# Antibody Fv substitutions against nucleoid-associated protein DSY81_02700

## The target and its site

The target was the bacterial nucleoid-associated protein DSY81_02700, possibly represented here by a single domain. Its site combined a helical face, running from Met68 to Arg94, with neighbouring strands and a small loop containing Gly37 and Ser38.

Target sequence: MSTGDLGGLFQQAQKMQKELKAVQEDLKQRTVLGESGSGLIKVYASGQQEVLKVEIDPEVVDPEDIEMLEDLVLVAVQQALEKAKELSDQETSRVTGGMSFPGMA

Starting antibody Fv: VH: EVKLQESGGGLVQPGGSMKLSCVASGFDRDYAELSWVRQSPEKGLEWVAEIMRFKKHIATHYAESVKGKFIISRDDSKSRLYLQMNSLRAEDTGIYYCVLIQHGPHANEYWGQGTSVTVSS VL: DIQLTQSPAFMAASPGEKVTITCSVSSSHKISDDHWYQQKSETSPKPWIYGTEILESGVPVRFSGSGSGTSYSLTISSMEAEDAATYYCQQKKKGQYTFGGGTKLEIK

Predicted structure:
């Protein structure tokens, strides 16, 4: 591999790293929705897996059965975070063409 | 591995009854949503009913068109989802699919192959 | 009641053409998310896009979803023969799960 070939590979890696950073900044502005109980609990998360908002329908609130509310909130949070992760993976993959390089973040 | 297989369809006369079954295995029963969806040429895809379980809690919901006629149930010891259909009419004709939404590392949704129901005199 | 109207009901596209299918929510209603299913002849519907814009596993990246509130779309950036199918949009709200009427997409 010649010196010019190494310089070209380095420039390509720098361009990809810049594009991946731009994806991460865009993901901060994206919102995904996790739900449980057919929409009785809604959780909003950013594309960077930050929980932003929880909405609870009063119909699911039963003071004598808080465990049910806790279970439904947990499911909705898990779904929101999974969607955020999948969105991030999808957008990252569009930049890398499906390849993953060690040490890239 | 999630596996879904419907059965129990066939020909039935108007006003009759029929019970559909779906063998549903390979999923976490405590965080699964199971439902029935039907398809016909006239109405396309139409959600029918769902049953969901969060540990000891069971909740069911029905499409307005089938409330009071259909009963969804599940027997987790037999890995089965059921749909009891009563007072059947021609508009209930279609292919009935068993559908699972399993929460986990991915939001996975699975559909069976369907069982055909024909309501005709 | 929430109703979903898909447009067009039927469409044909040449290889390489951009395809857009729309899903409109009935007046005075909004939905939180739009989901898409692909169905080919003699098979059950397959989950294709969920949460408005997240591709299911194995879905080619030429597909994308977008929209909010009352208007949603599925886009194929460059049509391929294997994309010929019927596409359904769907919303999930308690006791009111609804599908669109479908869009049959054919290859020219």
């Amino acid at each position: 591999m010649s010196t010019g070939d190494l310089g070209g590979l380095f420039q390509q890696a720098q361009k990809m790293q810049k594009e991946l950073k731009a994806v991460q900044e865009d993901l901060k502005q994206r919102t995904v929705l996790g739900e449980s109980g057919s929409g009785l609990i809604k959780v909003y998360a950013s594309g960077q897996q930050e929980v932003l908002k929880v909405e609870i329908d009063p119909e699911v609130v039963d003071p004598e059965d808080i465990e049910m509310l806790e279970d439904l909130v947990l499911v909705a949070v898990q779904q929101a975070l999974e969607k955020a992760k999948e969105l991030s993976d999808q957008e990252t993959s569009r930049v890398t063409g499906g390849m993953s390089f060690p040490g890239m973040a | 591995e999630v596996k879904l297989q419907e059965s129990g369809g066939g020909l039935v006369q108007p006003g009759g009854s029929m019970k559909l079954s779906c063998v549903a295995s390979g999923f976490d029963r405590d965080y699964a949503e199971l439902s029935w969806v039907r398809q016909s040429p006239e109405k396309g895809l139409e959600w029918v009913a769902e049953i969901m379980r969060f540990k000891k809690h069971i909740a069911t919901h029905y499409a307005e068109s089938v409330k009071g006629k259909f009963i969804i149930s599940r027997d987790d010891s037999k890995s089965r989802l059921y749909l009891q259909m009563n007072s059947l009419r021609a508009e209930d004709t279609g292919i009935y699919y068993c559908v699972l939404i399993q929460h986990g590392p991915h939001a996975n949704e699975y559909w069976g192959q369907g069982t055909s129901v024909t309501v005709s005199s | 009641d929430i109703q979903l109207t898909q447009s067009p009901a039927f469409m044909a596209a040449s290889p390489g053409e951009k395809v857009t299918i729309t899903c409109s929510v009935s007046s005075s209603h909004k939905i939180s998310d739009d989901h898409w299913y692909q169905q080919k002849s003699e098979t059950s519907p397959k989950p294709w896009i969920y949460g408005t814009e997240i591709l299911e596993s194995g879905v080619p990246v030429r597909f994308s979803g977008s929209g909010s509130g009352t208007s949603y779309s599925l886009t194929i950036s460059s049509m391929e023969a294997e994309d010929a199918a019927t596409y359904y949009c769907q919303q999930k709200k308690k006791g009111q799960y609804t599908f669109g009427g479908g869009t049959k997409l054919e290859i020219k």

Residues were numbered sequentially along each chain, not by an antibody convention. All structures and binding effects were computed, and however plausible, they remain unmeasured predictions. Each candidate was compared with the baseline, the best design up to that point, and replaced it only when predicted to bind more tightly.

## The heavy-chain loops, CDR-L2 and CDR-L3

In a word, the prediction for heavy-chain p.Met52Phe/p.Gly104Ala was neutral. In CDR-H2, Phe52 lay against target Gly37 as methionine had. In CDR-H3, Ala104 reached target Val75, where glycine had made no lasting contact, but this small hydrophobic addition brought the pair no net benefit.

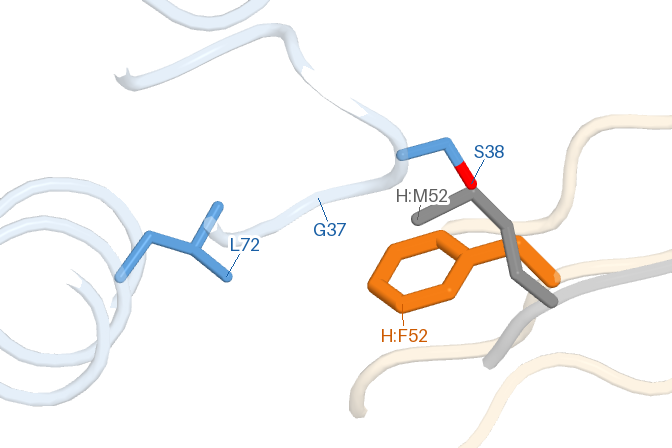
Heavy-chain p.Met52Phe near target Gly37, Ser38 and Leu72, with the old binder overlaid on the new pose (old side chain gray, new one orange, target residues blue). These views use one predicted model apiece and draw its polar contacts as dashes; only those that persist from model to model count as bonds in the text.

With heavy-chain p.Pro105Val, the binder was expected to grip about as tightly as the baseline. This CDR-H3 proline had only grazed target Glu82 and Glu86, whereas valine rested against target Gln78. Contact with that polar side chain probably buried little hydrophobic surface.

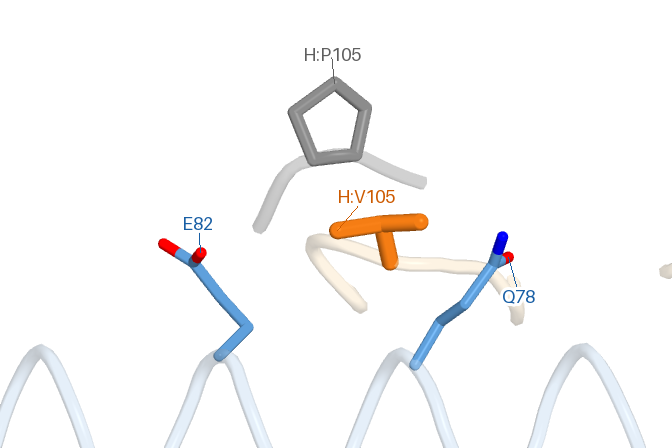
Heavy-chain p.Pro105Val near target Gln78 and Glu82, with the old binder overlaid on the new pose.

Computed binding for heavy-chain p.His57Ile was essentially unaltered. Isoleucine kept this CDR-H2 position against target Met68 but could not reproduce the histidine's hydrogen bond to target Asp65. Heavy-chain Lys56 formed a salt bridge to that aspartate, which may have compensated.

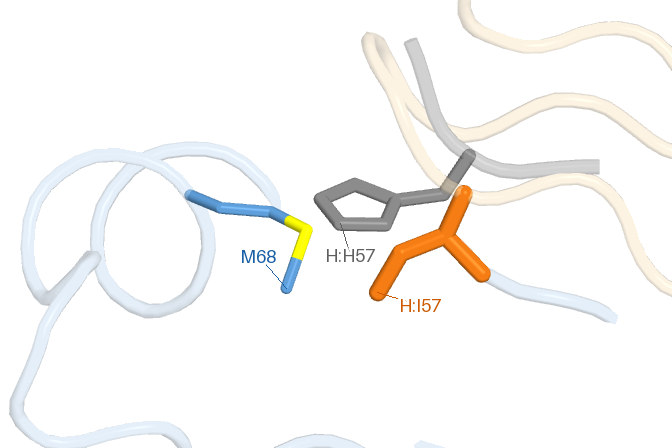
Heavy-chain p.His57Ile beside target Met68, with the old binder overlaid on the new pose.

The candidate with heavy-chain p.Ala107Val and light-chain p.Tyr97Leu paralleled the baseline in predicted binding. Val107 gained a CDR-H3 contact with target Gln79, while Leu97 in CDR-L3 lost the tyrosine's faint contact with target Ser38. Light-chain Glu53 also came near the like-charged target Glu91, so small gains and losses may have cancelled.

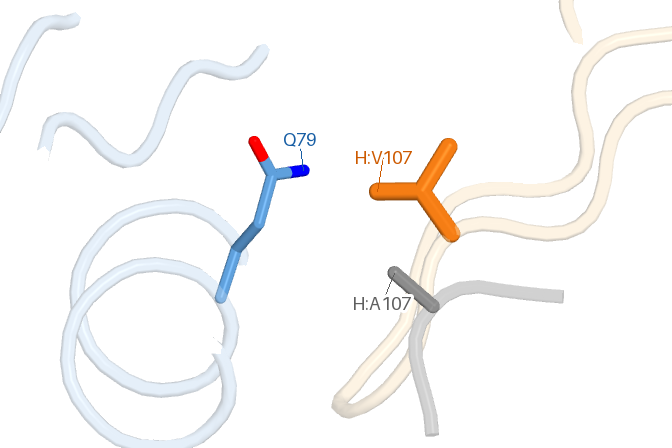
Heavy-chain p.Ala107Val beside target Gln79.

Light-chain p.Leu55Val was best summed up as neutral in the model. The shorter CDR-L2 side chain no longer lay against target Gln90, but the backbone hydrogen bond to that residue survived. The leucine's extra reach therefore seemed dispensable, and the starting design remained the baseline.

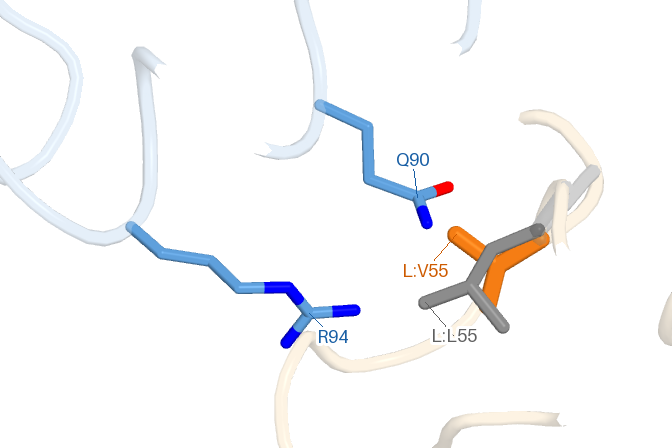
Light-chain p.Leu55Val near target Gln90 and Arg94.

## CDR-H2 and the light-chain contacts along the helix

Once heavy-chain p.His57Phe and light-chain p.Lys92Arg were made, the binder was predicted to grip more tightly, and both were carried forward. Phe57 gave up the hydrogen bond to target Asp65 but spanned target Leu40 and Met68, hydrophobic partners well suited to an aromatic ring. Heavy-chain Phe54 also gained contact with target Met68 and Asp71. In CDR-L3, Lys92 had brushed target Glu35, and Arg92 held no lasting contact. Phe57 was thus the likelier contributor, although it was not tested alone.

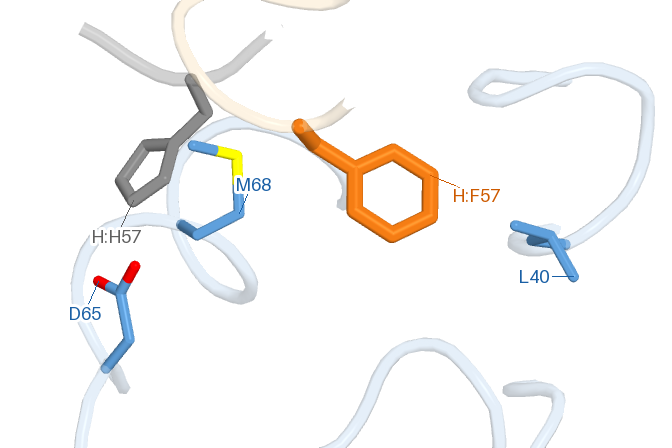
Heavy-chain p.His57Phe among target Leu40, Asp65 and Met68.

For heavy-chain p.Phe57Ser/p.Gly104Tyr, the computation gave weaker binding. Serine was too small to span target Leu40 and Met68, and only skimmed Met68 and Asp65. Tyr104 met target Gln78 but lacked the backbone hydrogen bond that Gly104 made to target Gln79 in this baseline. Either loss could have contributed.

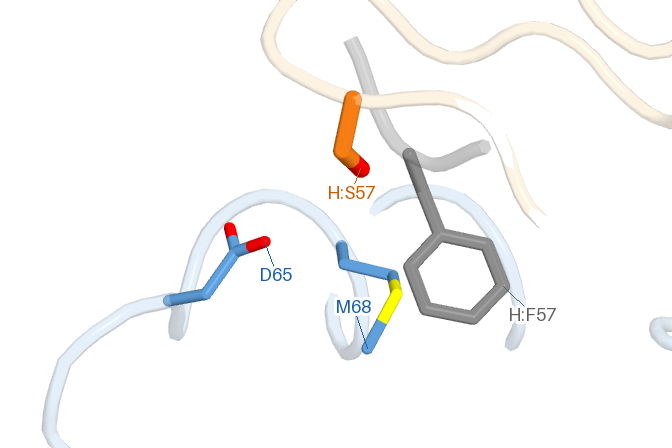
Heavy-chain p.Phe57Ser near target Asp65 and Met68, with the old binder overlaid on the new pose.

Predicted binding of light-chain p.Gly51Ala/p.Leu55Gly fell far below the baseline. Ala51 pressed against target Lys83, which glycine had hardly reached. Gly55 kept only the backbone hydrogen bond to target Gln90, and light-chain Ser32 lost its hydrogen bond to target Lys42. Since valine had been tolerated at 55, lost contact with Gln90 was an incomplete explanation. Glycine may have loosened CDR-L2, or the new methyl group at 51 may have crowded it.

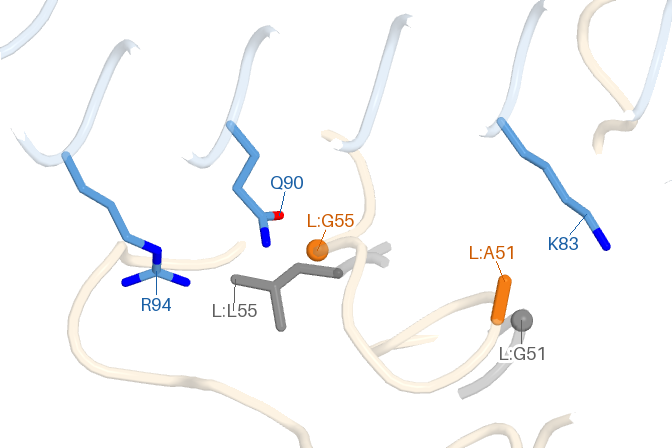
Light-chain p.Leu55Gly/p.Gly51Ala near target Lys83, Gln90 and Arg94.

The verdict on heavy-chain p.Phe54Leu with light-chain p.Ile54Lys was a far worse prediction. Phe54 had covered target Met68, Asp71, Leu72 and Val75, and Ile54 had rested against target Lys83. The candidate could not be placed reliably on the target, so its contacts were unknown. A smaller hydrophobic group at one site and a positive charge near Lys83 at the other were both plausible liabilities.

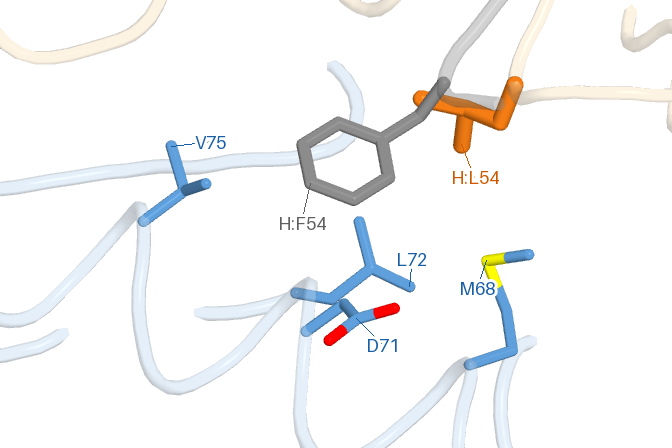
Heavy-chain p.Phe54Leu, with the variant overlaid on the earlier pose near target Met68, Asp71, Leu72 and Val75.

With light-chain p.Gly51Ala/p.Tyr97Glu, the modelled grip was looser than the baseline's. Ala51 again met target Lys83, and light-chain Asp33 lost its salt bridge to that lysine. Glu97 did not retain the tyrosine's slight contact with target Ser38. Ala51 had now appeared in two weaker candidates, which cast suspicion on it without isolating its effect.

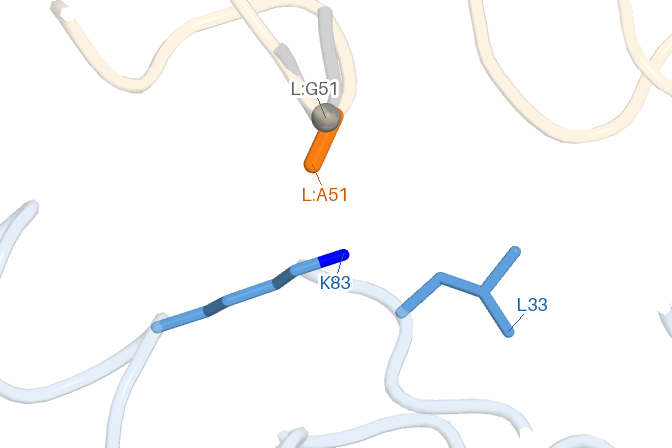
Light-chain p.Gly51Ala near target Leu33 and Lys83.

Tighter binding was computed for light-chain p.Ile54Leu, which entered the baseline. Isoleucine had contacted only target Lys83 in the preceding design, whereas leucine also reached target Glu86 and Leu87. Moving the branch point outward apparently fitted the side chain better against Leu87 and the aliphatic stems of the charged residues. The gain came despite loss of the salt bridge between light-chain Asp33 and target Lys83.

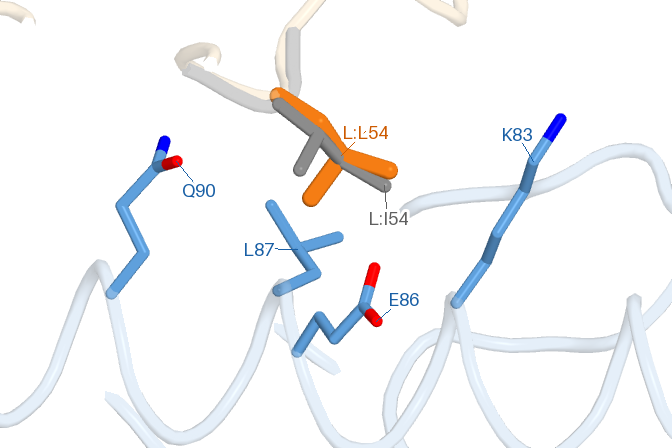
Light-chain p.Ile54Leu among target Lys83, Glu86, Leu87 and Gln90.

## CDR-H3 and its neighbouring loops

The heavy-chain p.Lys55Arg/p.Pro105Thr candidate was predicted to underperform the baseline. In CDR-H2, Arg55 preserved the salt bridge to target Asp71 and lay more closely against it. Thr105, however, lost the contact that proline now made with target Gln78 and merely brushed target Glu82. The backbone hydrogen bond from heavy-chain Gly104 to target Gln79 also disappeared, suggesting a disturbed CDR-H3.

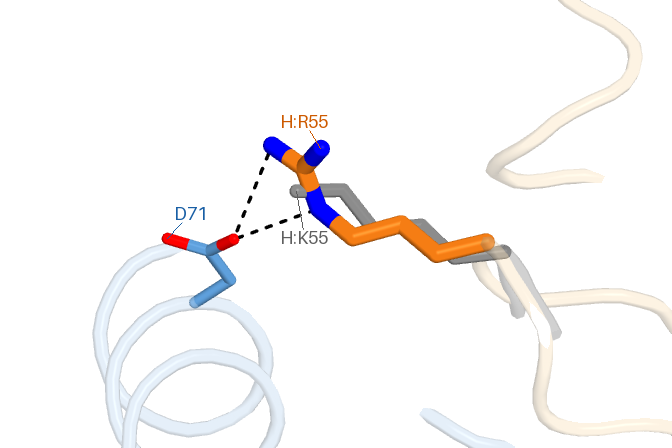
Heavy-chain p.Lys55Arg beside target Asp71.

Neutral was the word for the predicted effect of heavy-chain p.Met52Thr/p.Gly104Arg. Thr52 exchanged contact with target Gly37 for a slight touch on Ser38. Arg104 lost the backbone hydrogen bond to target Gln79 and only skirted Val75 and Gln78, neither of which offered a complementary charge. Heavy-chain Phe54 shifted toward target Ser36 and Gly37, perhaps replacing what methionine had supplied.

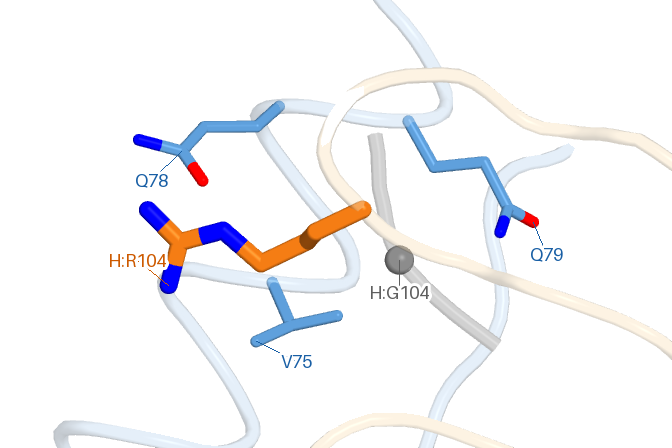
Heavy-chain p.Gly104Arg near target Val75, Gln78 and Gln79.

After heavy-chain p.Gly104Phe and light-chain p.Lys94Arg, the expected grip tightened, and both joined the baseline. Phe104 traded the backbone hydrogen bond to target Gln79 for hydrophobic contact with target Val75, while heavy-chain Phe54 moved off that valine and gained target Gly37. In CDR-L3, Arg94 kept the lysine's contact with target Leu40 and its salt bridges to Asp57 and Glu59. It also hydrogen-bonded to the backbone of target Ser38, as suits a guanidinium group with several donors. The two contributions could not be separated.

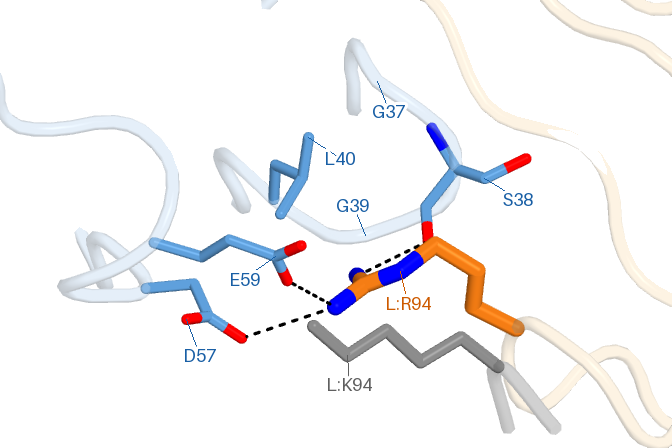
Light-chain p.Lys94Arg beside the target Gly37–Leu40 segment, Asp57 and Glu59.

## Position 54 of each chain and the CDR-H3 loop

The computed result for heavy-chain p.Phe54Tyr/p.His103Leu was much weaker binding. Tyr54 stayed against target Gly37 and Leu72 and hydrogen-bonded to the Gly37 backbone, but lost contact with target Ser36. In CDR-H3, His103 had lain against target Glu35 and hydrogen-bonded to its backbone, whereas leucine met target Val75 instead. Losing that polar anchor, or accommodating a hydroxyl at 54, may have outweighed the new contacts.

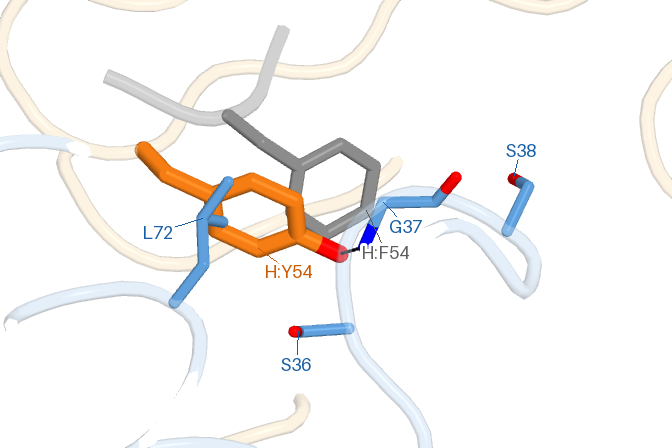
Heavy-chain p.Phe54Tyr near target Ser36, Gly37, Ser38 and Leu72.

In modelled binding, light-chain p.Glu53Tyr/p.Leu54Trp trailed the baseline by a wide margin. Tyr53 lay against target Glu86, forfeiting the glutamate's salt bridge to target Arg30 and its backbone hydrogen bond to Gln90. Trp54 left the target surface formed by Lys83, Glu86 and Leu87 for Glu82. The pose shifted, and heavy-chain Lys55 lost its salt bridge to target Asp71, consistent with too much bulk in CDR-L2.

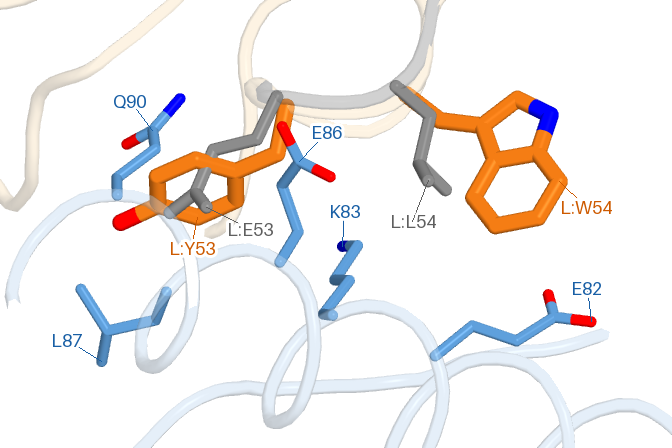
Light-chain p.Leu54Trp/p.Glu53Tyr near target Glu82, Lys83, Glu86, Leu87 and Gln90, with the old binder overlaid on the new pose.

Heavy-chain p.Phe54Ile with light-chain p.Leu54Met was, in short, predicted to be worse. Ile54 kept target Ser36 and Leu72 but exchanged Gly37 for Val75. Met54 retained target Lys83 and Leu87 but lost Glu86, and light-chain Ser32 lost its hydrogen bond to target Lys42. Both replacements were hydrophobic, which suggested that shape mattered at one or both sites.

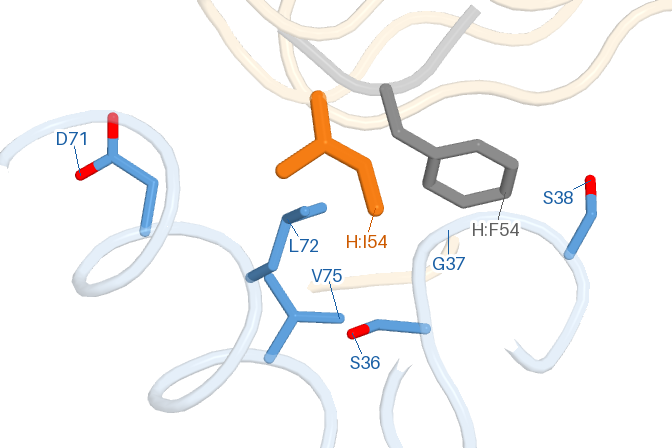
Heavy-chain p.Phe54Ile near the target Ser36–Ser38 loop, Asp71, Leu72 and Val75.

With heavy-chain p.Pro105Ala, the binder was expected to hold the target more loosely, and the baseline was kept. Proline had only grazed target Glu82 and alanine made no lasting contact, so direct contacts explained little. CDR-H2 contacts were rearranged, hinting at an indirect effect through loop shape. Any such role was not unique to proline, since valine had been neutral in the starting design.

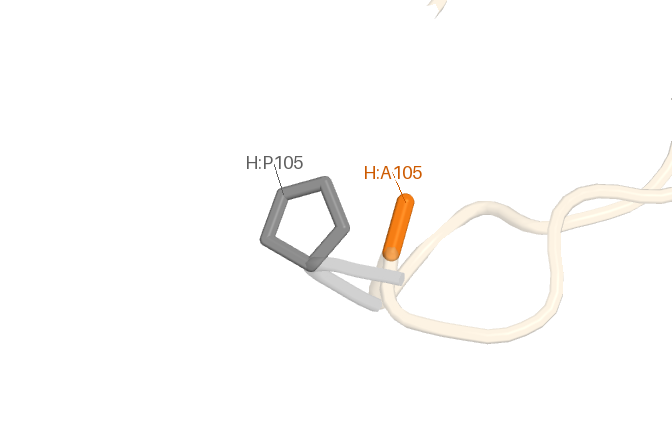
Heavy-chain p.Pro105Ala, with the old binder overlaid on the new pose and no target residue close enough to draw.

## The resulting interface

The best design carried heavy-chain p.His57Phe/p.Gly104Phe and light-chain p.Ile54Leu/p.Lys92Arg/p.Lys94Arg. It was predicted to bind far more tightly than the starting Fv, with a confidently modelled interface.

Final sequence: VH: EVKLQESGGGLVQPGGSMKLSCVASGFDRDYAELSWVRQSPEKGLEWVAEIMRFKKFIATHYAESVKGKFIISRDDSKSRLYLQMNSLRAEDTGIYYCVLIQHFPHANEYWGQGTSVTVSS VL: DIQLTQSPAFMAASPGEKVTITCSVSSSHKISDDHWYQQKSETSPKPWIYGTELLESGVPVRFSGSGSGTSYSLTISSMEAEDAATYYCQQRKRGQYTFGGGTKLEIK

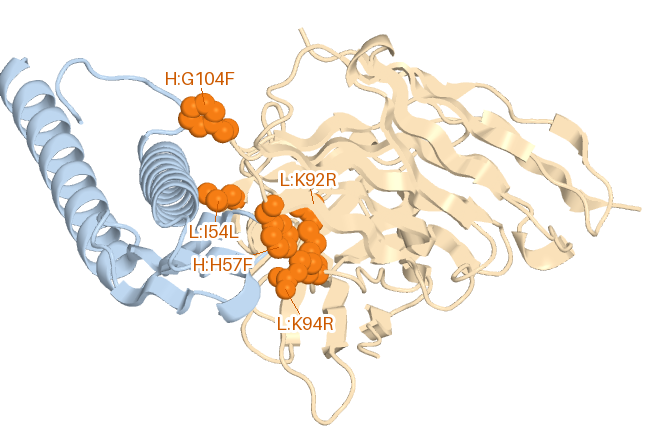
The final complex, with the target pale blue, the binder pale orange and side chains differing from the start shown as orange spheres.

The predictions favored well-fitted hydrophobic side chains along the target's helical face and the adjoining strand. The clearest case was leucine at light-chain 54, against target Lys83, Glu86 and Leu87, because that substitution was tested alone. The favored heavy chain presented Phe54 to target Ser36, Gly37 and Leu72, Phe57 to Leu40 and Glu59, and Phe104 to Val75, although the evidence for each came from paired substitutions.

Around these, the favored design matched the target's charges and backbone groups. Light-chain Arg94 faced target Asp57 and Glu59, and light-chain Glu53 paired with Arg30. Heavy-chain Lys55 and Lys56 met target Asp71 and Asp65, respectively, while heavy-chain His103 bonded to the Glu35 backbone. Heavy-chain 52 tolerated varied side chains, and light-chain Arg92 had no demonstrated role.

The predictions argued against alanine at heavy-chain 105. With less certainty, they disfavored replacing heavy-chain Phe54 or His103, placing serine at heavy-chain 57, or putting lysine, methionine or tryptophan at light-chain 54. The same caution applied to removing the charge at light-chain 53, enlarging light-chain Gly51 or reducing light-chain 55 to glycine. Added contacts alone often brought no predicted gain, and this target appeared to reward side chains that fitted its surface while leaving the pose intact.